The target was a DUF6488 family protein from Kordiimonas. Its binding site was mostly helical, with a largely hydrophobic stretch near the N-terminus, a face mixing nonpolar and positively charged side chains, and several nearby loops.

Target sequence: MTKFITALLVAITLSFTALAHDGHGEISDKKAKSIAEITLRKMTFKDMGFEVGKLGKAWNAIKSENASIYQKLEKEIIVRVRHPETAQVVFVIMSKEGRIKDVKGAPTP

The starting design was an 81-residue minibinder that met this site mainly with its strands and loops.

Starting sequence: GYYFFYGLLELTYIDKESGKEKTMRIFLEENEDGSFVLAVYLDEDDEEPIIIPVIEENGEFVVDSSNISPEILEIILSHSN

Backbone model:
């Protein structure tokens, strides 16, 4: 009896293999922008404790193409995301491995 | 704290109580201790996700079906084939 009959459920592999944590160094720009997109869309459901707080539902419309690499620092990547309809901008600060540190209204403290 | 969001899966379904089409959203997340979970929102207006533990084996993410509510499992299986 296989208790893992939902391995197809974990067809997460379709969506997540492109984002798999398989490299041990820096994530690609494409992955950083994708992670930023997913993070902002998650923030429309829940206040994650980041500076900008919970985002409005309009942010569910963003795509990774709305993101750009704003700055790469020694230990962090800052991704700028501009909402295509409202023109509002947020900055997603993440580690080189893609772990989110904060989401801010400005790129610096 | 740091957060890592691996991906998002969206599945449309017909809500049995309202008869309306809704989208279930499933986030794959990695906790600070390295463990993985699925955070499931059945509706865009839900404030709290349903958390399902995930095990990484042989480069794949697997879920024990006994940890999945019948409602969620039905939606997922309707999209399997």
């Amino acid at each position: 009896m296989t208790k893992f009959i939902t391995a197809l459920l974990v067809a997460i592999t379709l969506s997540f293999t492109a984002l798999a944590h398989d490299g041990h160094g820096e994530i690609s720009d494409k992955k950083a922008k994708s992670i930023a997109e997913i993070t902002l869309r998650k923030m429309t459901f829940k206040d994650m404790g980041f500076e900008v707080g919970k985002l409005g539902k309009a942010w569910n419309a963003i795509k990774s193409e709305n993101a750009s690499i704003y700055q790469k620092l020694e230990k962090e990547i800052i991704v700028r995301v501009r909402h295509p309809e409202t023109a509002q901008v947020v900055f997603v600060i993440m580690s080189k491995e893609g772990r989110i540190k904060d989401v801010k209204g400005a790129p610096t403290p | 704290g740091y957060y890592f969001f691996y991906g998002l899966l969206e599945l449309t379904y017909i809500d049995k109580e309202s008869g309306k089409e809704k989208t279930m959203r499933i986030f794959l997340e990695e906790n600070e201790d390295g463990s993985f979970v699925l955070a499931v929102y059945l509706d865009e207006d839900d404030e709290e996700p349903i958390i399902i533990p995930v095990i990484e084996e042989n480069g794949e993410f697997v879920v024990d079906s006994s940890n999945i509510s019948p409602e969620i499992l039905e939606i997922i299986l309707s999209h399997s084939n």

Each mutant carried one or more swaps made in the running best, the top design up to that point. All structures and binding effects were computed rather than measured, and they may be mistaken.

The bottom line on Y6D+L28V+N31Q+E57D was far poorer predicted binding than the starting design. Binder Tyr6 had rested against target Ala20, and binder Leu28 against target Phe16, while the other two positions had no stable contact. The mutant could not be placed reliably on the target. A new charge and a shorter side chain beside nonpolar partners were plausible causes.

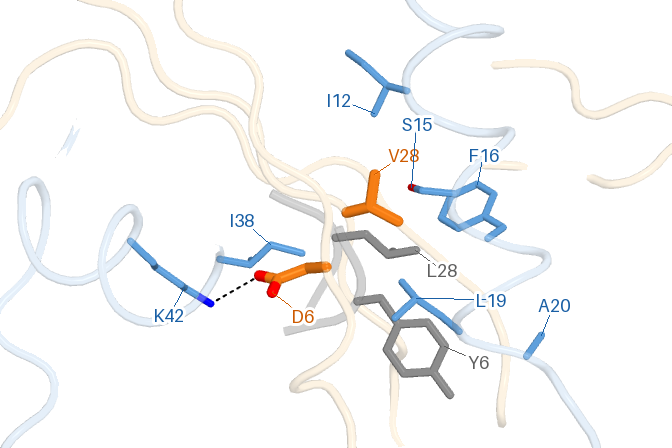
Y6D and L28V near target Phe16, Leu19 and Ala20, with old side chains in gray, new ones in orange and target residues in blue. Each close-up shows one of several predicted models, with close polar atoms joined by dashes; the text counts only contacts that most of the models share.

Against the target, the F4Y+F5Y+I26V+E30Y form was predicted to perform far worse than the running best. Binder Phe5 had nestled among target Thr39, Lys42, Met48 and Ile100, and binder Phe4 lay against target Gly98 and Arg99. Each ring gained a hydroxyl, which is costly to bury without a hydrogen-bond partner. E30Y also removed the charge that paired with target Arg99, while I26V trimmed a residue that only grazed target Phe16. No dependable complex emerged to separate these effects.

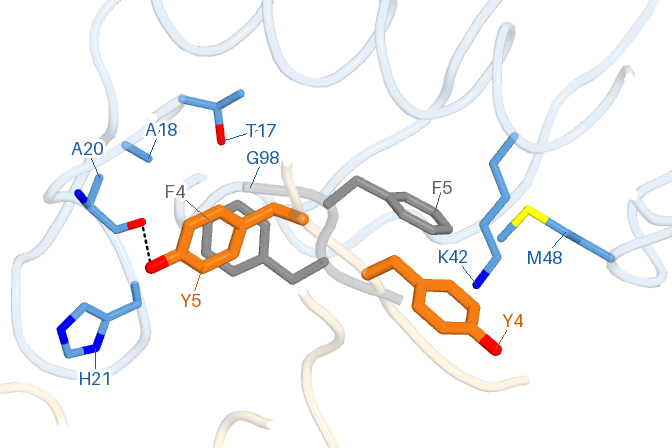
F5Y and F4Y, with target His21, Lys42, Met48 and Gly98.

The Y6L+L8F swaps boosted predicted affinity for the target. Binder Phe8 met target Ile38 and Arg41, as the leucine had, and its broader ring may have covered them better. Binder Leu6 only brushed target Phe16, Leu19 and Ala20, where the tyrosine had leaned on Ala20. Binder Phe5 also gained contact with target Ile38. Neither swap could take sole credit, and both were carried forward.

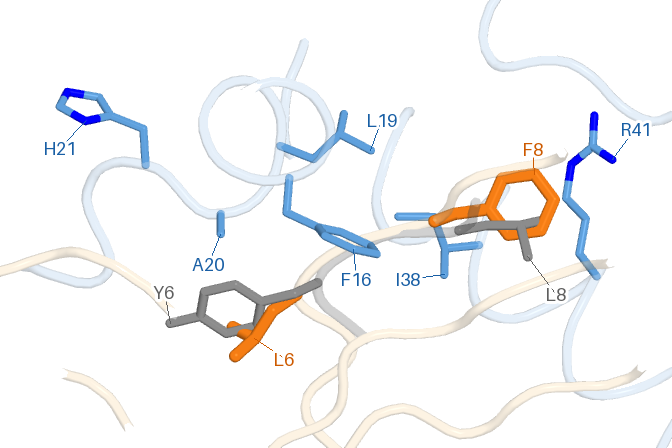
Y6L and L8F, with target Phe16, Ala20, Ile38 and Arg41.

The F5Y+E47D+E60K+L73K mutant was compared with the running best, and its predicted binding was judged far worse. Binder Glu47 and Glu60 had only skimmed the target, and Leu73 had no lasting contact, whereas Phe5 was surrounded by target side chains. As with the earlier mutant containing F5Y, no convincing arrangement was found. That cast suspicion on the added hydroxyl, though neither mutant tested it alone.

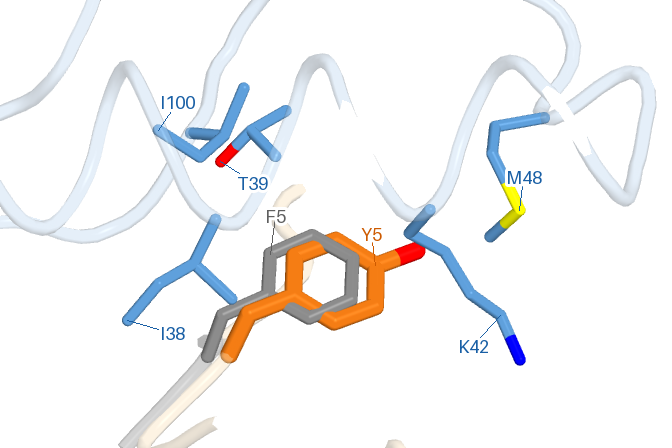
F5Y among target Ile38, Thr39, Lys42, Met48 and Ile100.

Against the running best, the E10P+L28M+E29S+S65Y mutant lost heavily on predicted affinity. Binder Glu10 and Glu29 had formed salt bridges with target Arg41 and Lys42, respectively. Both charges were removed, and proline, which lacks a backbone NH, may also have disturbed the first strand. The other swaps altered the binder's contact with target Phe16 and a loop near target Ile5. The mutant's position on the target was left uncertain.

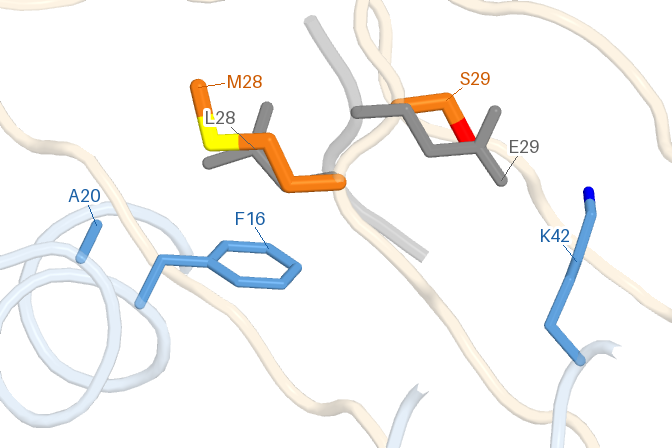
L28M and E29S laid onto the earlier design's pose, with target Phe16, Ala20 and Lys42.

When F5E+F8D+L28Y+Y41F was introduced into the running best, modelled binding was greatly weakened. Binder Phe5 and Phe8 had both touched target Ile38. Acids might seem suited to the nearby target Arg41 and Lys42, but they probably could not replace the rings' nonpolar surface. Y41F also removed a hydroxyl from a residue that hydrogen-bonded to target Lys42, and L28Y added bulk beside target Phe16. No reliable pose resulted.

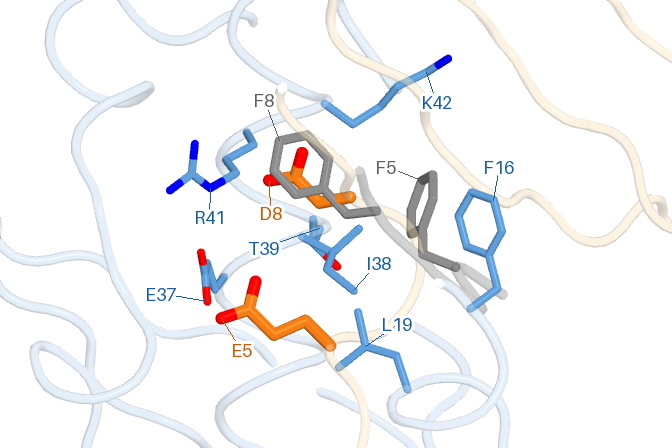
F5E and F8D laid onto the earlier design's pose, with target Ile38, Thr39, Arg41 and Lys42.

For Y3K, the bottom line was poorer predicted binding. Binder Tyr3 had lain against target Met48 and Phe50, hydrogen-bonded to the backbone of Met48, and shared a backbone-to-backbone hydrogen bond with target Ile100. Lysine made only glancing contact with target Met48, Arg99 and Ile100. Losing both the ring's packing and those bonds was the likely cost in this design.

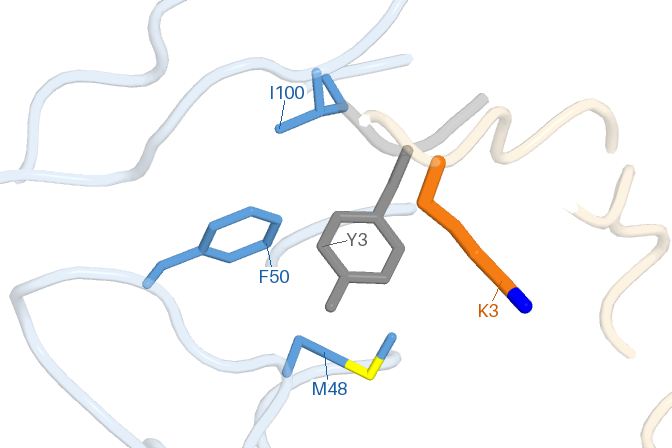
Y3K beside target Met48, Phe50 and Ile100.

The Y3W+F27V form performed far worse than the running best in the predictions. Binder Phe27 had spread across target Ile38, Arg41, Lys42 and Phe45, a span that valine was probably too small to cover. Tryptophan, meanwhile, replaced binder Tyr3 with a larger ring system that had no hydroxyl. With no trustworthy model of the complex, either swap could have been responsible.

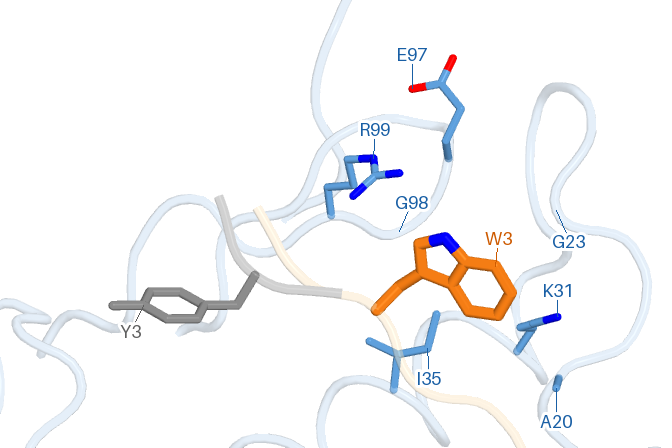
Y3W laid onto the earlier design's pose, with target Ile35, Glu97, Gly98 and Arg99.

The Y3F+L6A+R25A+F27Y swaps severely compromised computed affinity, and the binder found no clear placement. The alanines cut back binder Arg25, which had rested on target Phe45, and the lightly engaged Leu6. Binder position 3 lost a hydroxyl near target Met48, while position 27 gained one against the target's helical face. Even those small changes in polarity may have mattered.

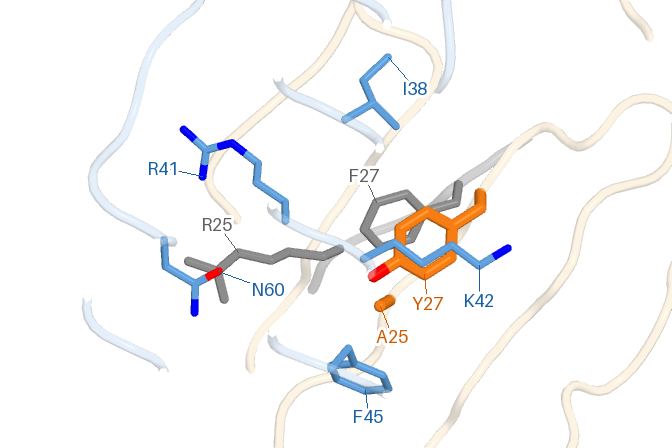
F27Y and R25A, with target Ile38, Arg41, Lys42 and Phe45.

The Y3K+F4M+L9M+L28M mutant was weighed against the running best, and its predicted binding was judged better. Binder Met9 reached target Ile12, where leucine had made no stable contact. Binder Met4 stayed against target Arg99, Met28 stayed against target Phe16, and Lys3 kept the backbone hydrogen bond to target Ile100.

The binder also shifted. Its Tyr2 and Asn31 gained backbone hydrogen bonds with target Arg99 and its Glu48 paired with target Lys46, although its Glu10 lost the salt bridge to target Arg41. Since Y3K alone had hurt, the flexible methionines may have allowed a fit that accommodated the lysine. All four swaps were carried forward.

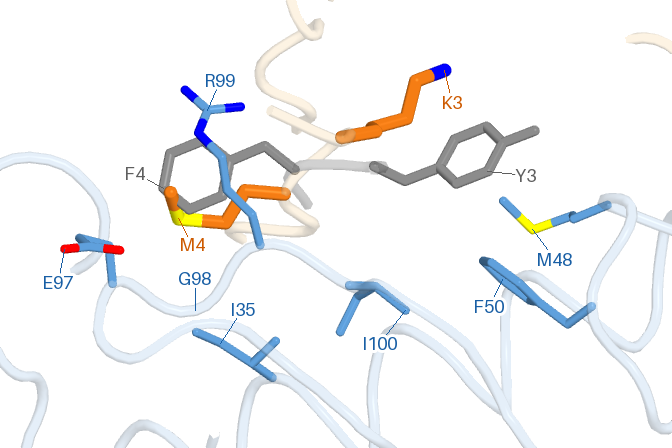
Y3K and F4M, with target Met48, Gly98, Arg99 and Ile100.

Against the running best, M4Y lost by a wide margin on predicted affinity. Tyrosine kept the contact with target Arg99 and added His21 and Gly98, but the binder moved. Its Tyr2 and Asn31 lost their backbone hydrogen bonds with target Arg99, and its Leu6 left target Ala20. Those losses apparently outweighed both the ring's contacts and a new salt bridge from binder Asp45 to target Lys57.

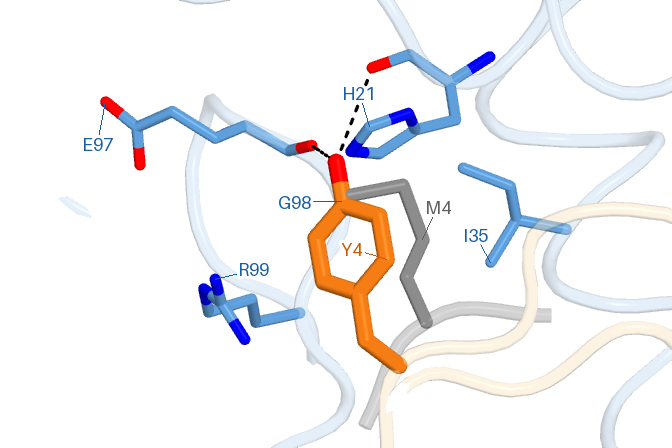
M4Y beside target His21, Gly98 and Arg99.

When G7K+Y41F was introduced, predicted binding was sharply weakened. Binder Gly7 had sat just within reach of target Phe16, Leu19 and Ile38, a nonpolar spot where a long, charged side chain might fit poorly. Y41F again took the hydroxyl from a hydrogen-bond partner of target Lys42. The mutant had no well-defined pose, so the blame could not be divided.

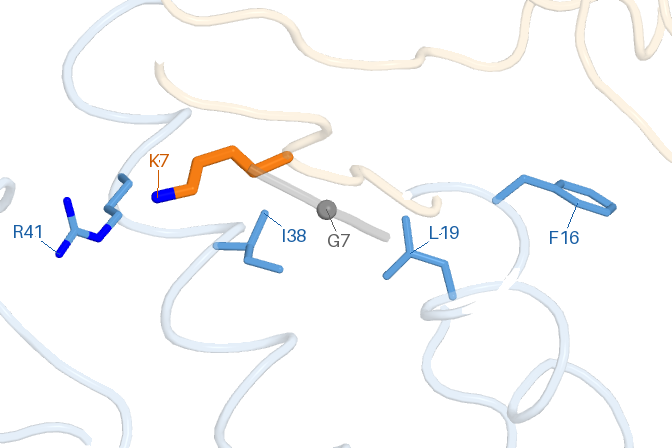
G7K near target Phe16, Leu19, Ile38 and Arg41.

The verdict on L38R+I55A+E56R+F61S was poorer predicted binding. Binder Phe61 had covered target Thr13, Thr17, Ala20 and His21. The binder's Leu38 had touched target Phe16, its Glu56 had hydrogen-bonded to target His21, and its Ile55 had grazed target Lys3. None of the replacements held a contact, and the binder shifted, losing salt bridges to target Lys46 and Lys3. Stripping nonpolar surface from this patch probably contributed.

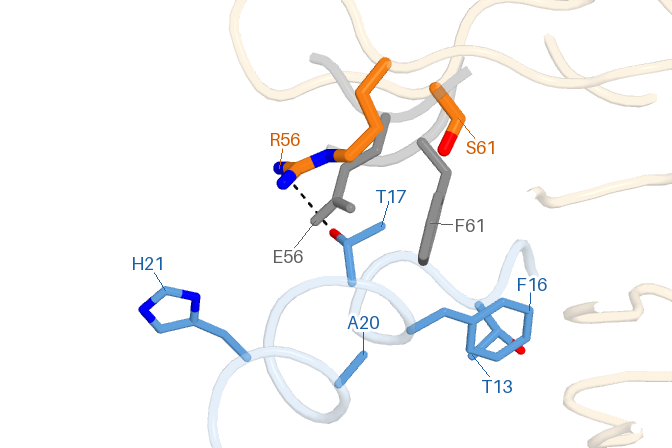
F61S and E56R, with target Thr13, Thr17, Ala20 and His21.

Against the target, the E30V+E47R+S65Y+I76V form was expected to perform far worse than the running best. Binder Val30 could not keep the salt bridge to target Arg99. Binder Arg47 lost the glutamate's light contacts around target Lys46 and Lys54, perhaps through repulsion, and Val76 no longer reached target Leu8 and Leu9. In the shifted pose, binder position 65 traded target Phe4 for Thr6 and Leu9, apparently too little to compensate.

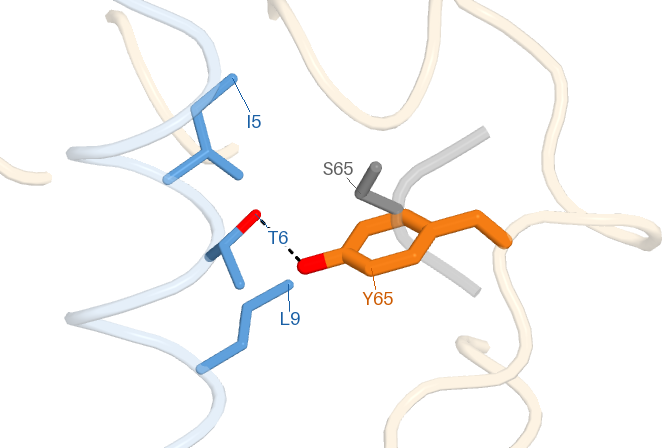
S65Y with the old binder laid onto the new pose, beside target Ile5, Thr6 and Leu9.

The M28L swap left predicted affinity about the same. Restoring leucine preserved the contact with target Phe16, suggesting that either nonpolar side chain could serve. Contacts elsewhere with target Phe4, Thr17 and Ala20 dropped away at no evident cost. The running best kept Met28.

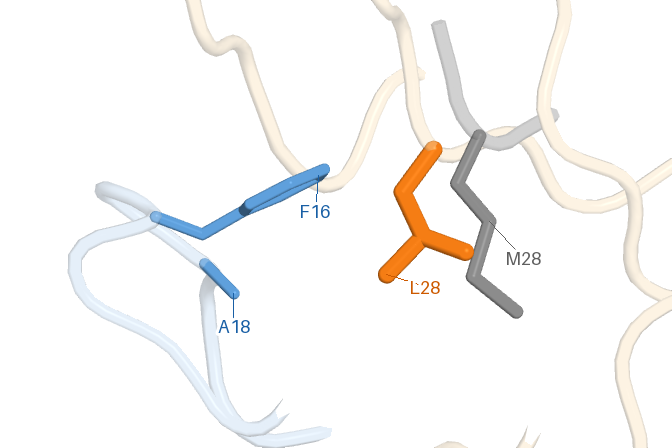
M28L beside target Phe16 and Ala18.

The R25I+N31A+S65N+L73W mutant was set against the running best, and its computed binding was judged far worse. Binder Ile25 still met target Phe45, and Trp73 gained contact with target Leu9. However, binder Ala31 lost the backbone hydrogen bond with target Arg99, and Asn65 lost touch with target Phe4. As the binder moved, its Tyr2 lost the bond to target Arg99, and its Met9 and Tyr41 lost packing against target Ile12 and Lys42. The damage seemed to be spread across the interface.

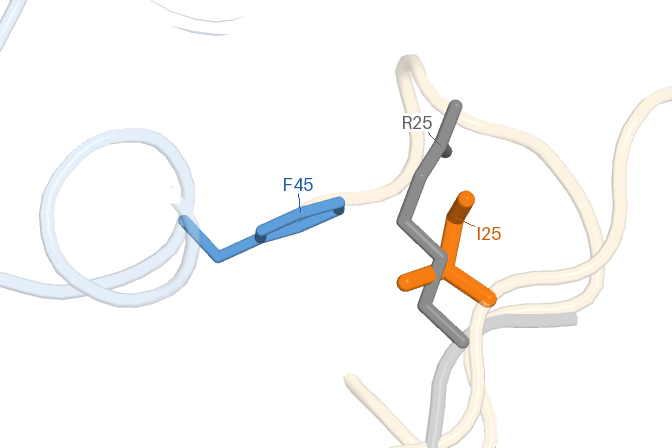
R25I beside target Phe45.

Against the running best, R25Y won on predicted affinity. Both side chains lay against target Phe45, so the contacts alone did not explain the gain, and some with target Lys3, Thr13 and Phe16 were even lost. Tyrosine may have been a better partner for that ring. It also removed a positive charge that had sat near target Arg41 in the starting design. The swap was kept.

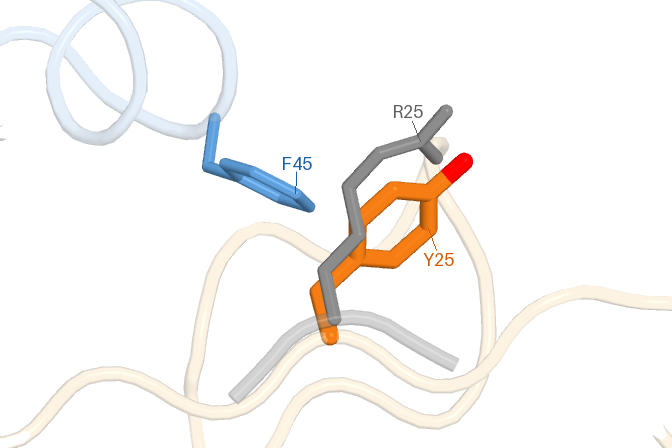
R25Y beside target Phe45.

That mutant was the overall best. It carried Y3K+F4M+Y6L+L8F+L9M+R25Y+L28M relative to the start, had a confidently modelled interface, and was predicted to bind far better than the starting design.

Final sequence: GYKMFLGFMELTYIDKESGKEKTMYIFMEENEDGSFVLAVYLDEDDEEPIIIPVIEENGEFVVDSSNISPEILEIILSHSN

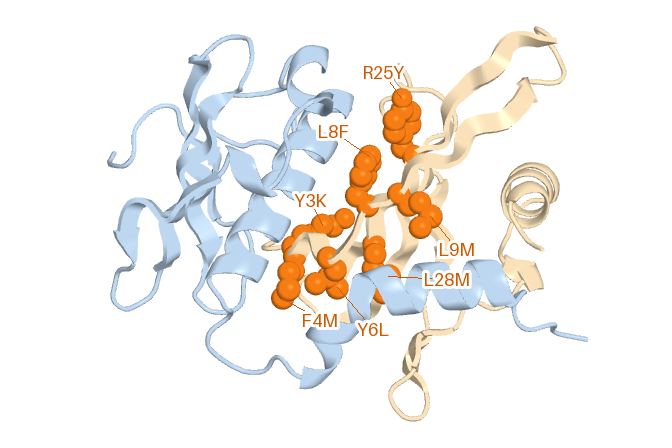
The final complex, with the target in pale blue, the binder in pale orange and side chains that differ from the start as orange spheres.

The predictions favored an aromatic binder surface over target Ile38, Arg41, Lys42 and Phe45, supplied by binder Phe5, Phe8, Tyr25, Phe27 and Tyr41. Around those rings, acids met the target's positive charges. In the final model, binder Glu10, Glu29, Glu30 and Glu47 paired with target Arg41, Lys42, Arg99 and Lys54, respectively.

They also favored backbone hydrogen bonds from binder positions 2, 3 and 31 to the target loop at Arg99 and Ile100, with methionine much preferred to tyrosine at binder position 4. Nonpolar binder residues such as Met9, Phe61 and Ile76 suited the target's N-terminal helical stretch, and binder position 28 accepted leucine or methionine.

The clearest swaps to avoid were M4Y, and Y3K without its accompanying methionines. With less certainty, because the swaps came in groups, the predictions also argued against shrinking the binder's central phenylalanines or making them more polar, removing its Tyr41 hydroxyl, putting lysine at its Gly7, or giving up the acids that face the target's lysines and arginines.